# Side-chain swaps in a nanobody against phospholipase D

The target was phospholipase D from an Alphaproteobacteria bacterium.

Target sequence, possibly a single domain of the protein: MFRVALSLTLAALSPAVPASSLAPGAAIAVCFSPEENCAAFADRAIGNAEREILVGAYGLTNGSSIVEALIRAKQRGIDVRLIADKTTPCERNSAVEPLTAAGVPIWIDDQARIAHAKTMVIDGAITLTGSYNWTRGAASNSENLNLISSPEVAAAYAAHWRQRLAVSVRFDRKEDWCRVATTDAR

Starting nanobody, numbered sequentially like the target: QVQLVESGGGSVQAGGSLRLSCAASGRTSSIYTMAWFRQAPGKERENVAVIELKDGDTYYAESVKGRFTISRDNAKNTVYLQMNSLKPEDTAVYYCAAARFFLPFRVYGDGGIYWGQGTQVTVSS

This is the structural model for those sequences.
């Protein structure tokens, strides 16, 4: 009597993963202005914050939905902290005072020639970075804004942010900075 | 610890319709965005449609605007993709994705994103 041996090959079942060119555990989302709404991209990331937002700023203006999102995050109880350039408090339509009035602690980095970062580190896991200033006008410029989902990258950006914090001074009044900016501008 | 299960894929003639479902389970309270992506053979994965769960805002790829509709049933943690006026170029594996951040059209990698296993959609001429 002939017996057919049924070979059962037990292949290890791995979940199907979509093709990716990045290292496992990282993701990058990319936005380009003016073609895409990068303000909404940033606003959503800020709105989803659960614990903290560490902000590096150069351009920072009232009328930006991003500034409004940071104020709402602070009102919601998120630990929002910001470092700005020495020229930022006295720029036209600067949001440094509105953010301060909302209770956001702000420091001024006057040790770098220009503190030119446009960064946020959110919840130790999400990094926003690129050329896109936290301004209304950036929506009409040719800019990039990237979201990096990686605790390792977030830790690197947070470490650098704290390094700049250590040499920065707490913002009190714009008048402390406006005389310097006016004198330099001639 | 979020699991996503897609259903509703299959074969259809051009001009036909399909409805995909994605049921989310596990620790879903931290999910703010759900989306459908697709990947055709030999092509990069592309975002098709996004829904923000907090306010219901939706976003669509240009190639599907007016034909596809993303919607949700919050009571069931389920999102749907209604696909109408299907074309052969819509043939792909469709993936559900969920994230704690906004999923725009250009997303690379899987960090902080939960993916379903995919469901095949085939549109015949």
């Amino acid at each position: 009597m002939f017996r057919v041996a049924l070979s059962l090959t037990l292949a290890a079942l791995s979940p199907a993963v979509p093709a990716s060119s990045l290292a496992p555990g990282a993701a990058i989302a990319v936005c380009f202005s003016p073609e895409e709404n990068c303000a909404a991209f940033a606003d959503r990331a800020i709105g989803n914050a659960e614990r903290e937002i560490l902000v590096g700023a150069y351009g920072l203006t009232n009328g930006s939905s991003i500034v409004e999102a940071l104020i709402r995050a602070k009102q919601r109880g998120i630990d929002v902290r910001l470092i700005a350039d020495k020229t930022t408090p006295c720029e036209r339509n600067s949001a440094v005072e509105p953010l301060t009035a909302a209770g956001v602690p702000i420091w001024i980095d006057d040790q770098a020639r220009i503190a030119h970062a446009k960064t946020m580190v959110i919840d130790g896991a999400i990094t926003l970075t690129g050329s896109y200033n936290w301004t209304r006008g950036a929506a009409s410029n040719s800019e990039n804004l990237n979201l990096i989902s990686s605790p390792e990258v977030a830790a690197a950006y947070a470490a650098h942010w704290r390094q700049r914090l250590a040499v920065s001074v707490r913002f009190d009044r714009k008048e402390d900075w406006c005389r310097v900016a006016t004198t330099d501008a001639r | 610890q979020v699991q996503l299960v897609e259903s509703g894929g299959g074969s259809v003639q051009a001009g036909g319709s399909l409805r995909l479902s994605c049921a989310a389970s596990g620790r879903t309270s931290s999910i703010y965005t759900m989306a459908w992506f697709r990947q055709a053979p030999g092509k990069e994965r592309e975002n098709v449609a996004v829904i923000e769960l907090k306010d219901g805002d939706t976003y669509y790829a240009e190639s599907v605007k007016g034909r596809f509709t993303i919607s949700r049933d919050n009571a069931k943690n389920t999102v749907y993709l209604q696909m109408n006026s299907l074309k052969p170029e819509d043939t792909a594996v469709y993936y559900c994705a969920a994230a704690r951040f906004f999923l725009p059209f250009r997303v690379y990698g899987d960090g902080g994103i939960y993916w379903g296993q995919g469901t095949q959609v085939t549109v015949s001429s």

Every structure here was modelled, and every effect on binding was judged from a predicted interface rather than measured.

## 1. Y32S

The first swap, Y32S in CDR1, was predicted to be neutral, so the starting design remained the parent. The tyrosine had rested against target N48 and hydrogen-bonded to target E50, whereas serine only grazed N48. Elsewhere, binder D57 gained packing against target R44, and binder V107 lost contact with target A29. The tyrosine's contacts appeared dispensable in this setting.

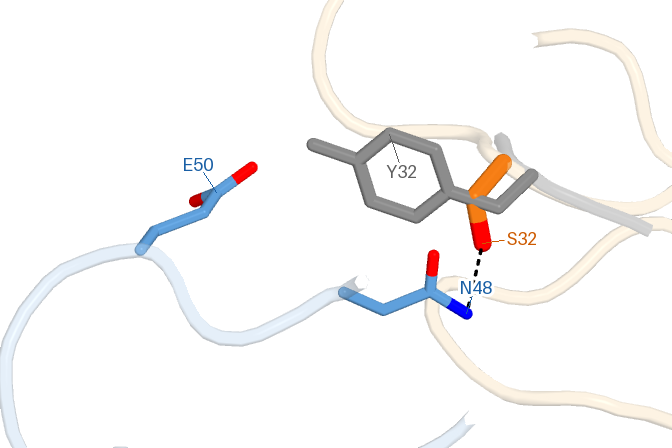
Y32S beside target N48 and E50, with the old side chain in gray, the new one in orange and target residues in blue. Only one of the repeated predictions is pictured each time, with dashes for its possible hydrogen bonds; the text follows the consensus of the predictions, so the two can differ.

## 2. E52Q and F102D

Made together, E52Q in CDR2 and F102D in CDR3 ranked better and gave the new parent. Like the phenylalanine, D102 lay against the target's helical residues F41 and R44, but it added a salt bridge to R44. Q52 stayed against that arginine, while binder D55 lost its bridge to it. An acid may have been better placed at 102 than in CDR2, although this round did not separate the swaps.

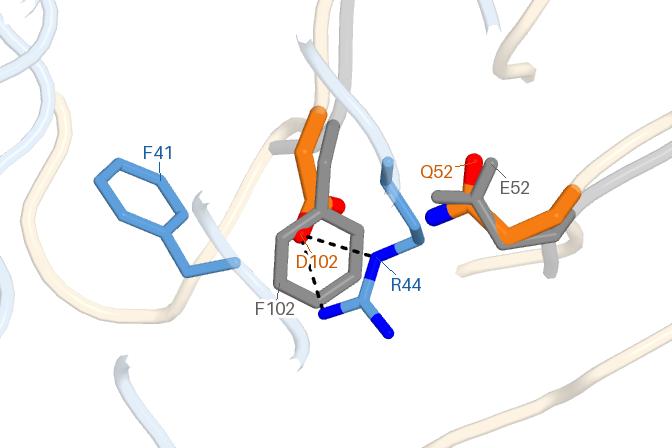
F102D and E52Q with target F41 and R44.

## 3. G111P

G111P in CDR3 was predicted to be strongly deleterious. The glycine backbone had hydrogen-bonded to the main chain of target A26 and to target S149. The variant could not be placed reliably on the target, so its contacts were unknown. Proline lacks an amide hydrogen and restricts the backbone, and either property could have disrupted this pairing.

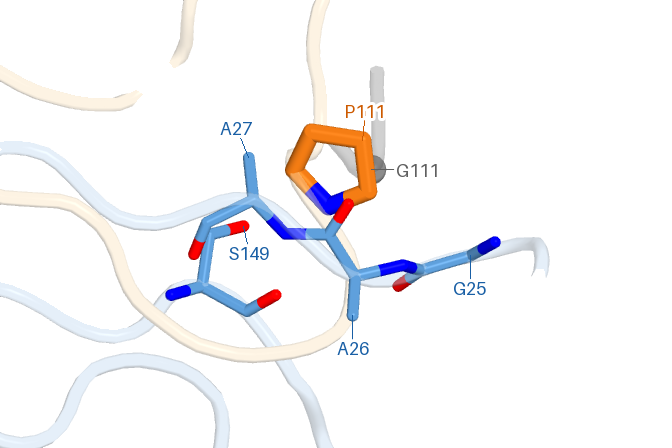
G111P laid onto the parent's pose, with target G25, A26, A27 and S149.

## 4. D102I

The CDR3 swap D102I was expected to reduce affinity and was dropped. Isoleucine kept contact with target F41 and R44 and also reached L147, but it could not form the salt bridge. Binder G111 also lost its hydrogen bond to target S149. The added nonpolar contact apparently did not repay the lost polar interactions.

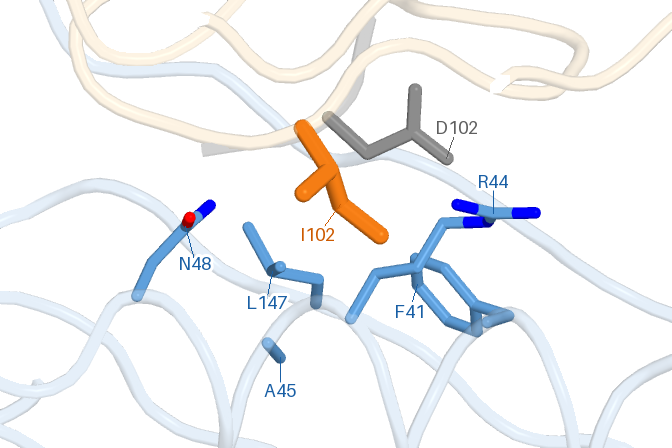
D102I among target F41, R44, A45, N48 and L147.

## 5. V107Y and G111E

Combining V107Y and G111E in CDR3 was computed to be highly unfavorable. In the parent, V107 touched target A29 and the G111 backbone bonded to target A26 and S149. No dependable arrangement emerged for the variant. Larger side chains may have crowded a closely fitted stretch of loop, but neither swap could be blamed alone.

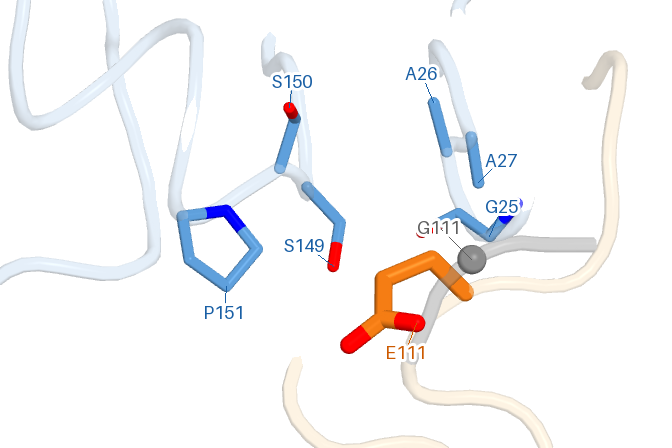
G111E with target G25, A26, A27, S149, S150 and P151.

## 6. D102L

With D102L, the design ranked far worse than the parent. Leucine still met target F41 and R44, but the salt bridge disappeared, as did the contact between binder Q52 and R44. Taken with the isoleucine result, this suggested that charge pairing mattered more here than hydrophobic bulk.

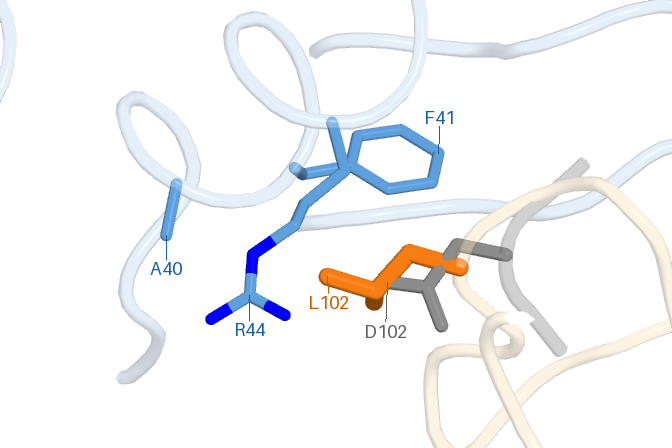
D102L next to target A40, F41 and R44.

## 7. Y108S

Y108S in CDR3 was expected to hurt. Serine preserved the main-chain hydrogen bond to I28 in a target strand, but lost the ring's contact with target V30. The binder also moved, and its framework residue R45 left target P18. The aromatic side chain probably helped to seat the loop in a way that backbone pairing alone could not.

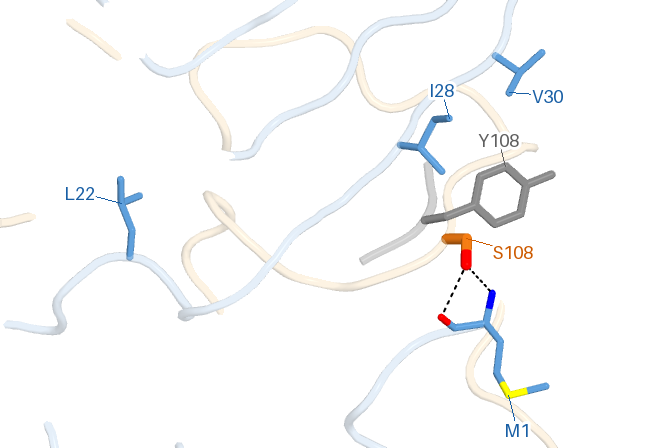
Y108S with target M1, L22, I28 and V30.

## 8. D110N

The CDR3 swap D110N was predicted to be beneficial and was carried forward. Asparagine made the same backbone hydrogen bond to target A26, but the binder settled into a different position. Its R100 gained a salt bridge to target D123, G112 paired with the backbone of target A23, and Q3 met target S20, while R45 lost target P18. Removing the charge may have helped indirectly, through this rearrangement.

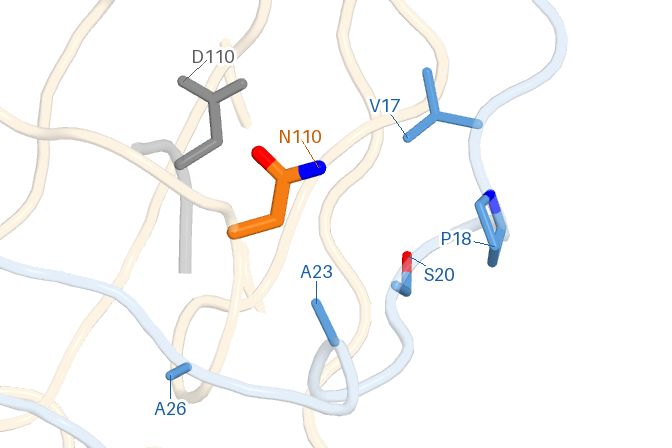
D110N with target V17, P18, S20, A23 and A26.

## 9. G109I and N110Y

The adjacent CDR3 swaps G109I and N110Y were expected to reduce affinity sharply. G109 had only brushed target A26 and A27, and N110 had bonded to the A26 backbone. The variant's placement was too uncertain for contacts to be read. Added bulk or the loss of glycine's flexibility could have been responsible, and the share of each swap remained unknown.

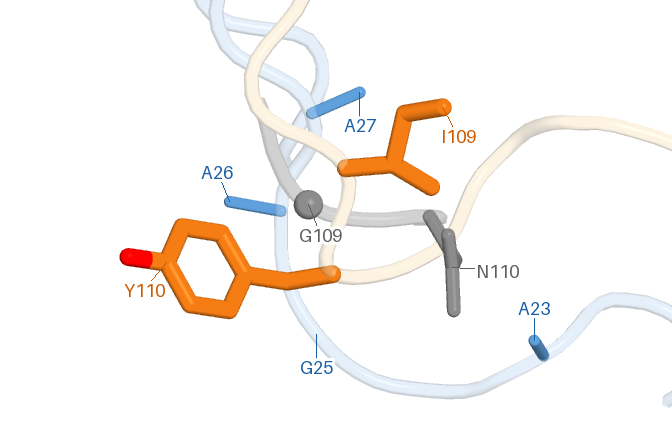
N110Y and G109I near target A23, G25, A26 and A27.

## 10. Y59D

Y59D in CDR2 was computed to be favorable, and this variant became the parent. Neither tyrosine nor aspartate touched the target consistently. The changes elsewhere were losses: binder Q3 left target S20, W115 left target V17, and the R100 backbone gave up a hydrogen bond to target N48. The contacts did not explain the improvement.

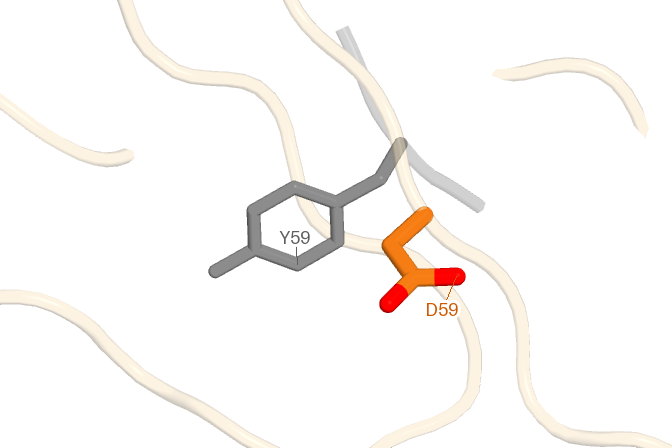
Y59D, with no target residue close enough to be drawn.

## 11. I113K

I113K, late in CDR3, ranked far worse. Isoleucine had made a main-chain hydrogen bond to target A23, whereas lysine held no lasting contact. Binder R100 also lost its salt bridge to target E50 and its packing against D123, and new contacts from binder Y32 and F101 did not compensate. Since lysine can make the same backbone bond, its long, charged side chain probably altered how the loop sat.

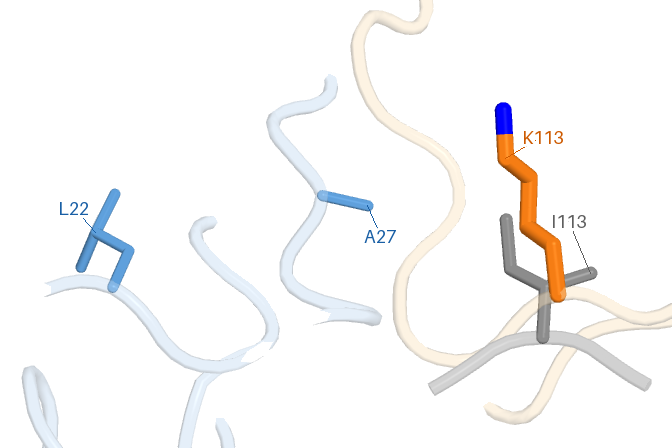
I113K with target L22 and A27.

## 12. D102F and N110D

Restoring two starting residues, through D102F and N110D, was predicted to be strongly deleterious. F102 lay against target F41 and R44 without a salt bridge, and binder D55 resumed its own bridge to R44. D110 touched target A23 instead of bonding to A26, and binder R100 lost target D123. The result agreed with rounds 2 and 8, without showing which reversal cost more.

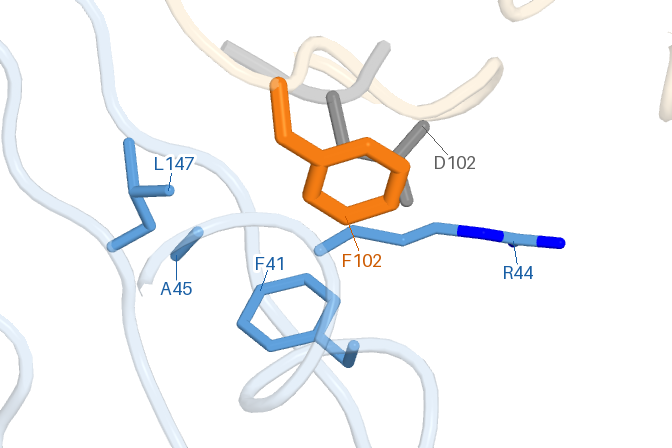
D102F with target F41, R44, A45 and L147.

## 13. D57Q and F101M

Pairing D57Q in CDR2 with F101M in CDR3 was expected to hurt considerably. Glutamine replaced a salt bridge to target R44 with a glancing contact. Methionine reached L147 and S149 on the target's strands but missed I126, which the phenylalanine had also covered, and the binder changed position. The lost charge, the lost ring or both could have mattered.

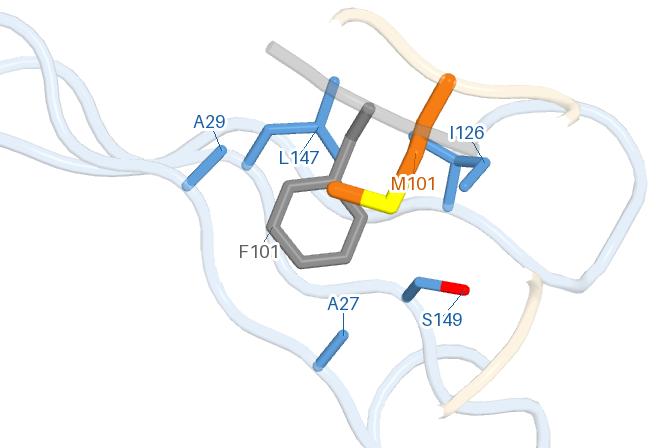
F101M among target A27, A29, I126, L147 and S149.

## 14. G111A

G111A was computed to be highly unfavorable. Alanine kept the hydrogen bond to target S149 but merely rested against A26, without the backbone pairing. Its neighbor G112 lost its bond to target A23 as well. That a single methyl group did this suggested a need for glycine's small size or backbone freedom, consistent with the proline and glutamate variants.

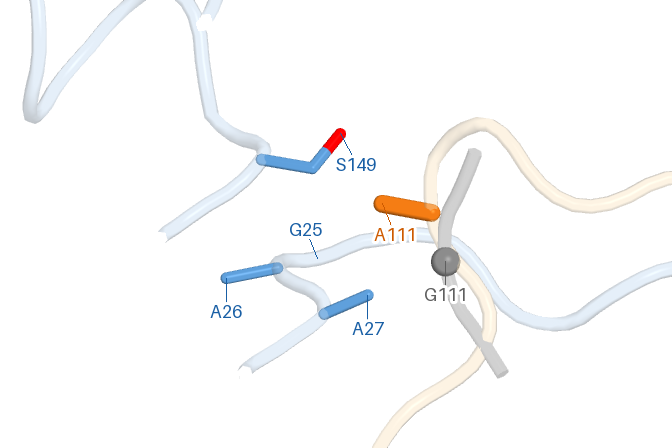
G111A with target G25, A26, A27 and S149, the old binder laid onto the new pose.

## 15. V107Q

The design carrying V107Q in CDR3 ranked worse. Both residues touched target A29, and binder R106 even gained packing against target V30, so the contacts offered no clear cause. Compact, β-branched valine may have suited this strand-like segment better than a longer polar residue, a reading also compatible with the tyrosine variant of round 5.

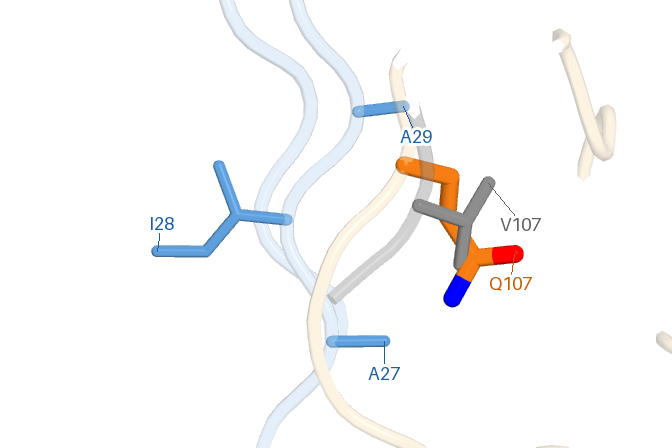
V107Q with target A27, I28 and A29, the old binder laid onto the new pose.

## 16. F101Y

A large reduction in affinity was expected from F101Y. Tyrosine met the same target residues as phenylalanine, I126, L147 and S149. However, binder G112 lost its bond to target A23, S30 its bond to target E50, and R100 its packing against target D123. The hydroxyl may have been hard to accommodate on this largely nonpolar patch, displacing nearby loops.

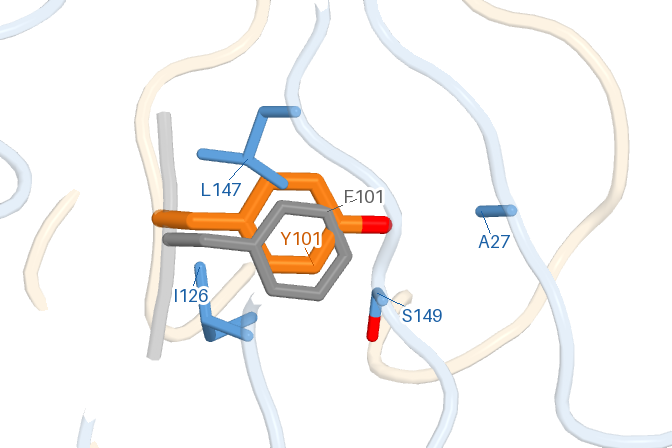
F101Y against target A27, I126, L147 and S149.

## 17. K54Y

K54Y in CDR2 was predicted to be markedly deleterious. Lysine had donated a hydrogen bond to the backbone of G47 in the target helix, whereas tyrosine found no regular partner. The salt bridge from binder D57 to target R44 also vanished. The flexible amine-bearing side chain may have anchored CDR2 where a rigid ring could not.

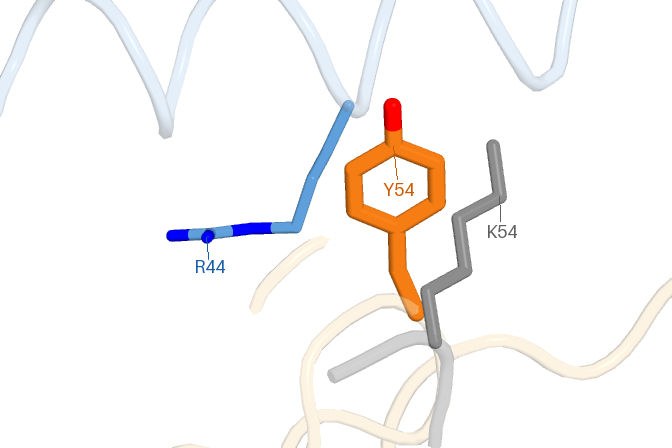
K54Y with target R44, the old binder laid onto the new pose.

## 18. Y32M and G112A

Together, Y32M in CDR1 and G112A in CDR3 ranked far worse. Methionine stayed against target N48 but lost the tyrosine's contacts with E50. Alanine gave up the backbone bond to target A23 and only skimmed G25 and S149, while binder K54 lost target G47. The neutral Y32S result pointed toward G112A as the cause, but it came from a different parent and could not settle the matter.

Binder S30 also lost target E50, and R100 its packing against target D123. These losses had followed swaps at widely separated sites, so they probably reflected a general loosening of the interface.

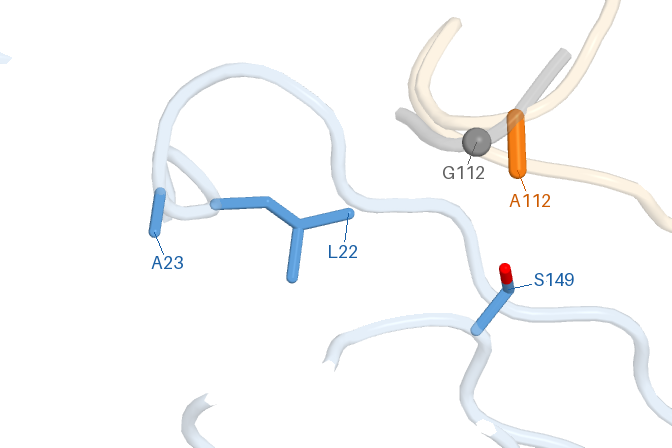
G112A with target L22, A23 and S149.

## The final design

The best design was the parent established in round 10. It carried E52Q, Y59D, F102D and D110N, ranked far better than the start, and had a confidently predicted interface.

Final sequence: QVQLVESGGGSVQAGGSLRLSCAASGRTSSIYTMAWFRQAPGKERENVAVIQLKDGDTDYAESVKGRFTISRDNAKNTVYLQMNSLKPEDTAVYYCAAARFDLPFRVYGNGGIYWGQGTQVTVSS

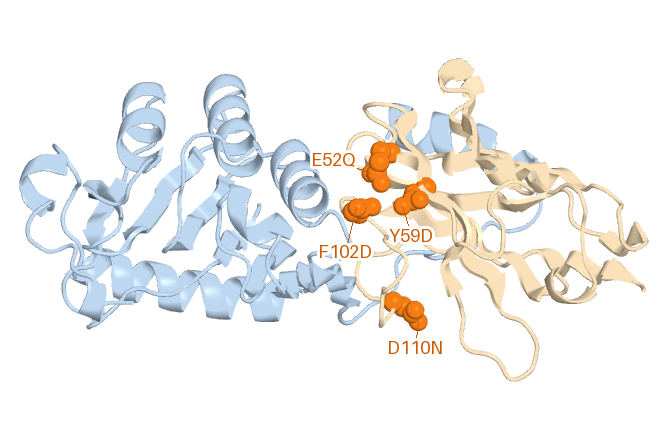
The final complex, with the target in pale blue, the binder in pale orange and side chains that differ from the start as orange spheres.

## What the target wants from a binder

The predictions favored a CDR3 that paired its backbone with the target's: R106 with target V30, Y108 with I28, N110 and G111 with A26, and G112 and I113 with A23. Along this stretch they preferred valine at 107, an aromatic ring at 108, asparagine over aspartate at 110, glycine at 111 and isoleucine over lysine at 113. Glycine also looked safest at 109 and 112, though these were changed only in paired swaps. Nearby, phenylalanine at 101 best suited the patch formed by target I126, L147 and S149.

On the target helix, the predictions favored polar partners: aspartate at binder 102, and probably at 57, for target R44, and lysine at 54 for the backbone of target G47. Binder R100 bridged to target E50 and D123, and R106 to target E36, but neither arginine was varied. Aspartate at 59 was preferred for no evident structural reason.

The changes to avoid, by these predictions, were a hydrophobic residue at 102, a ring hydroxyl at 101, tyrosine at 54, lysine at 113, and anything larger than glycine at 111.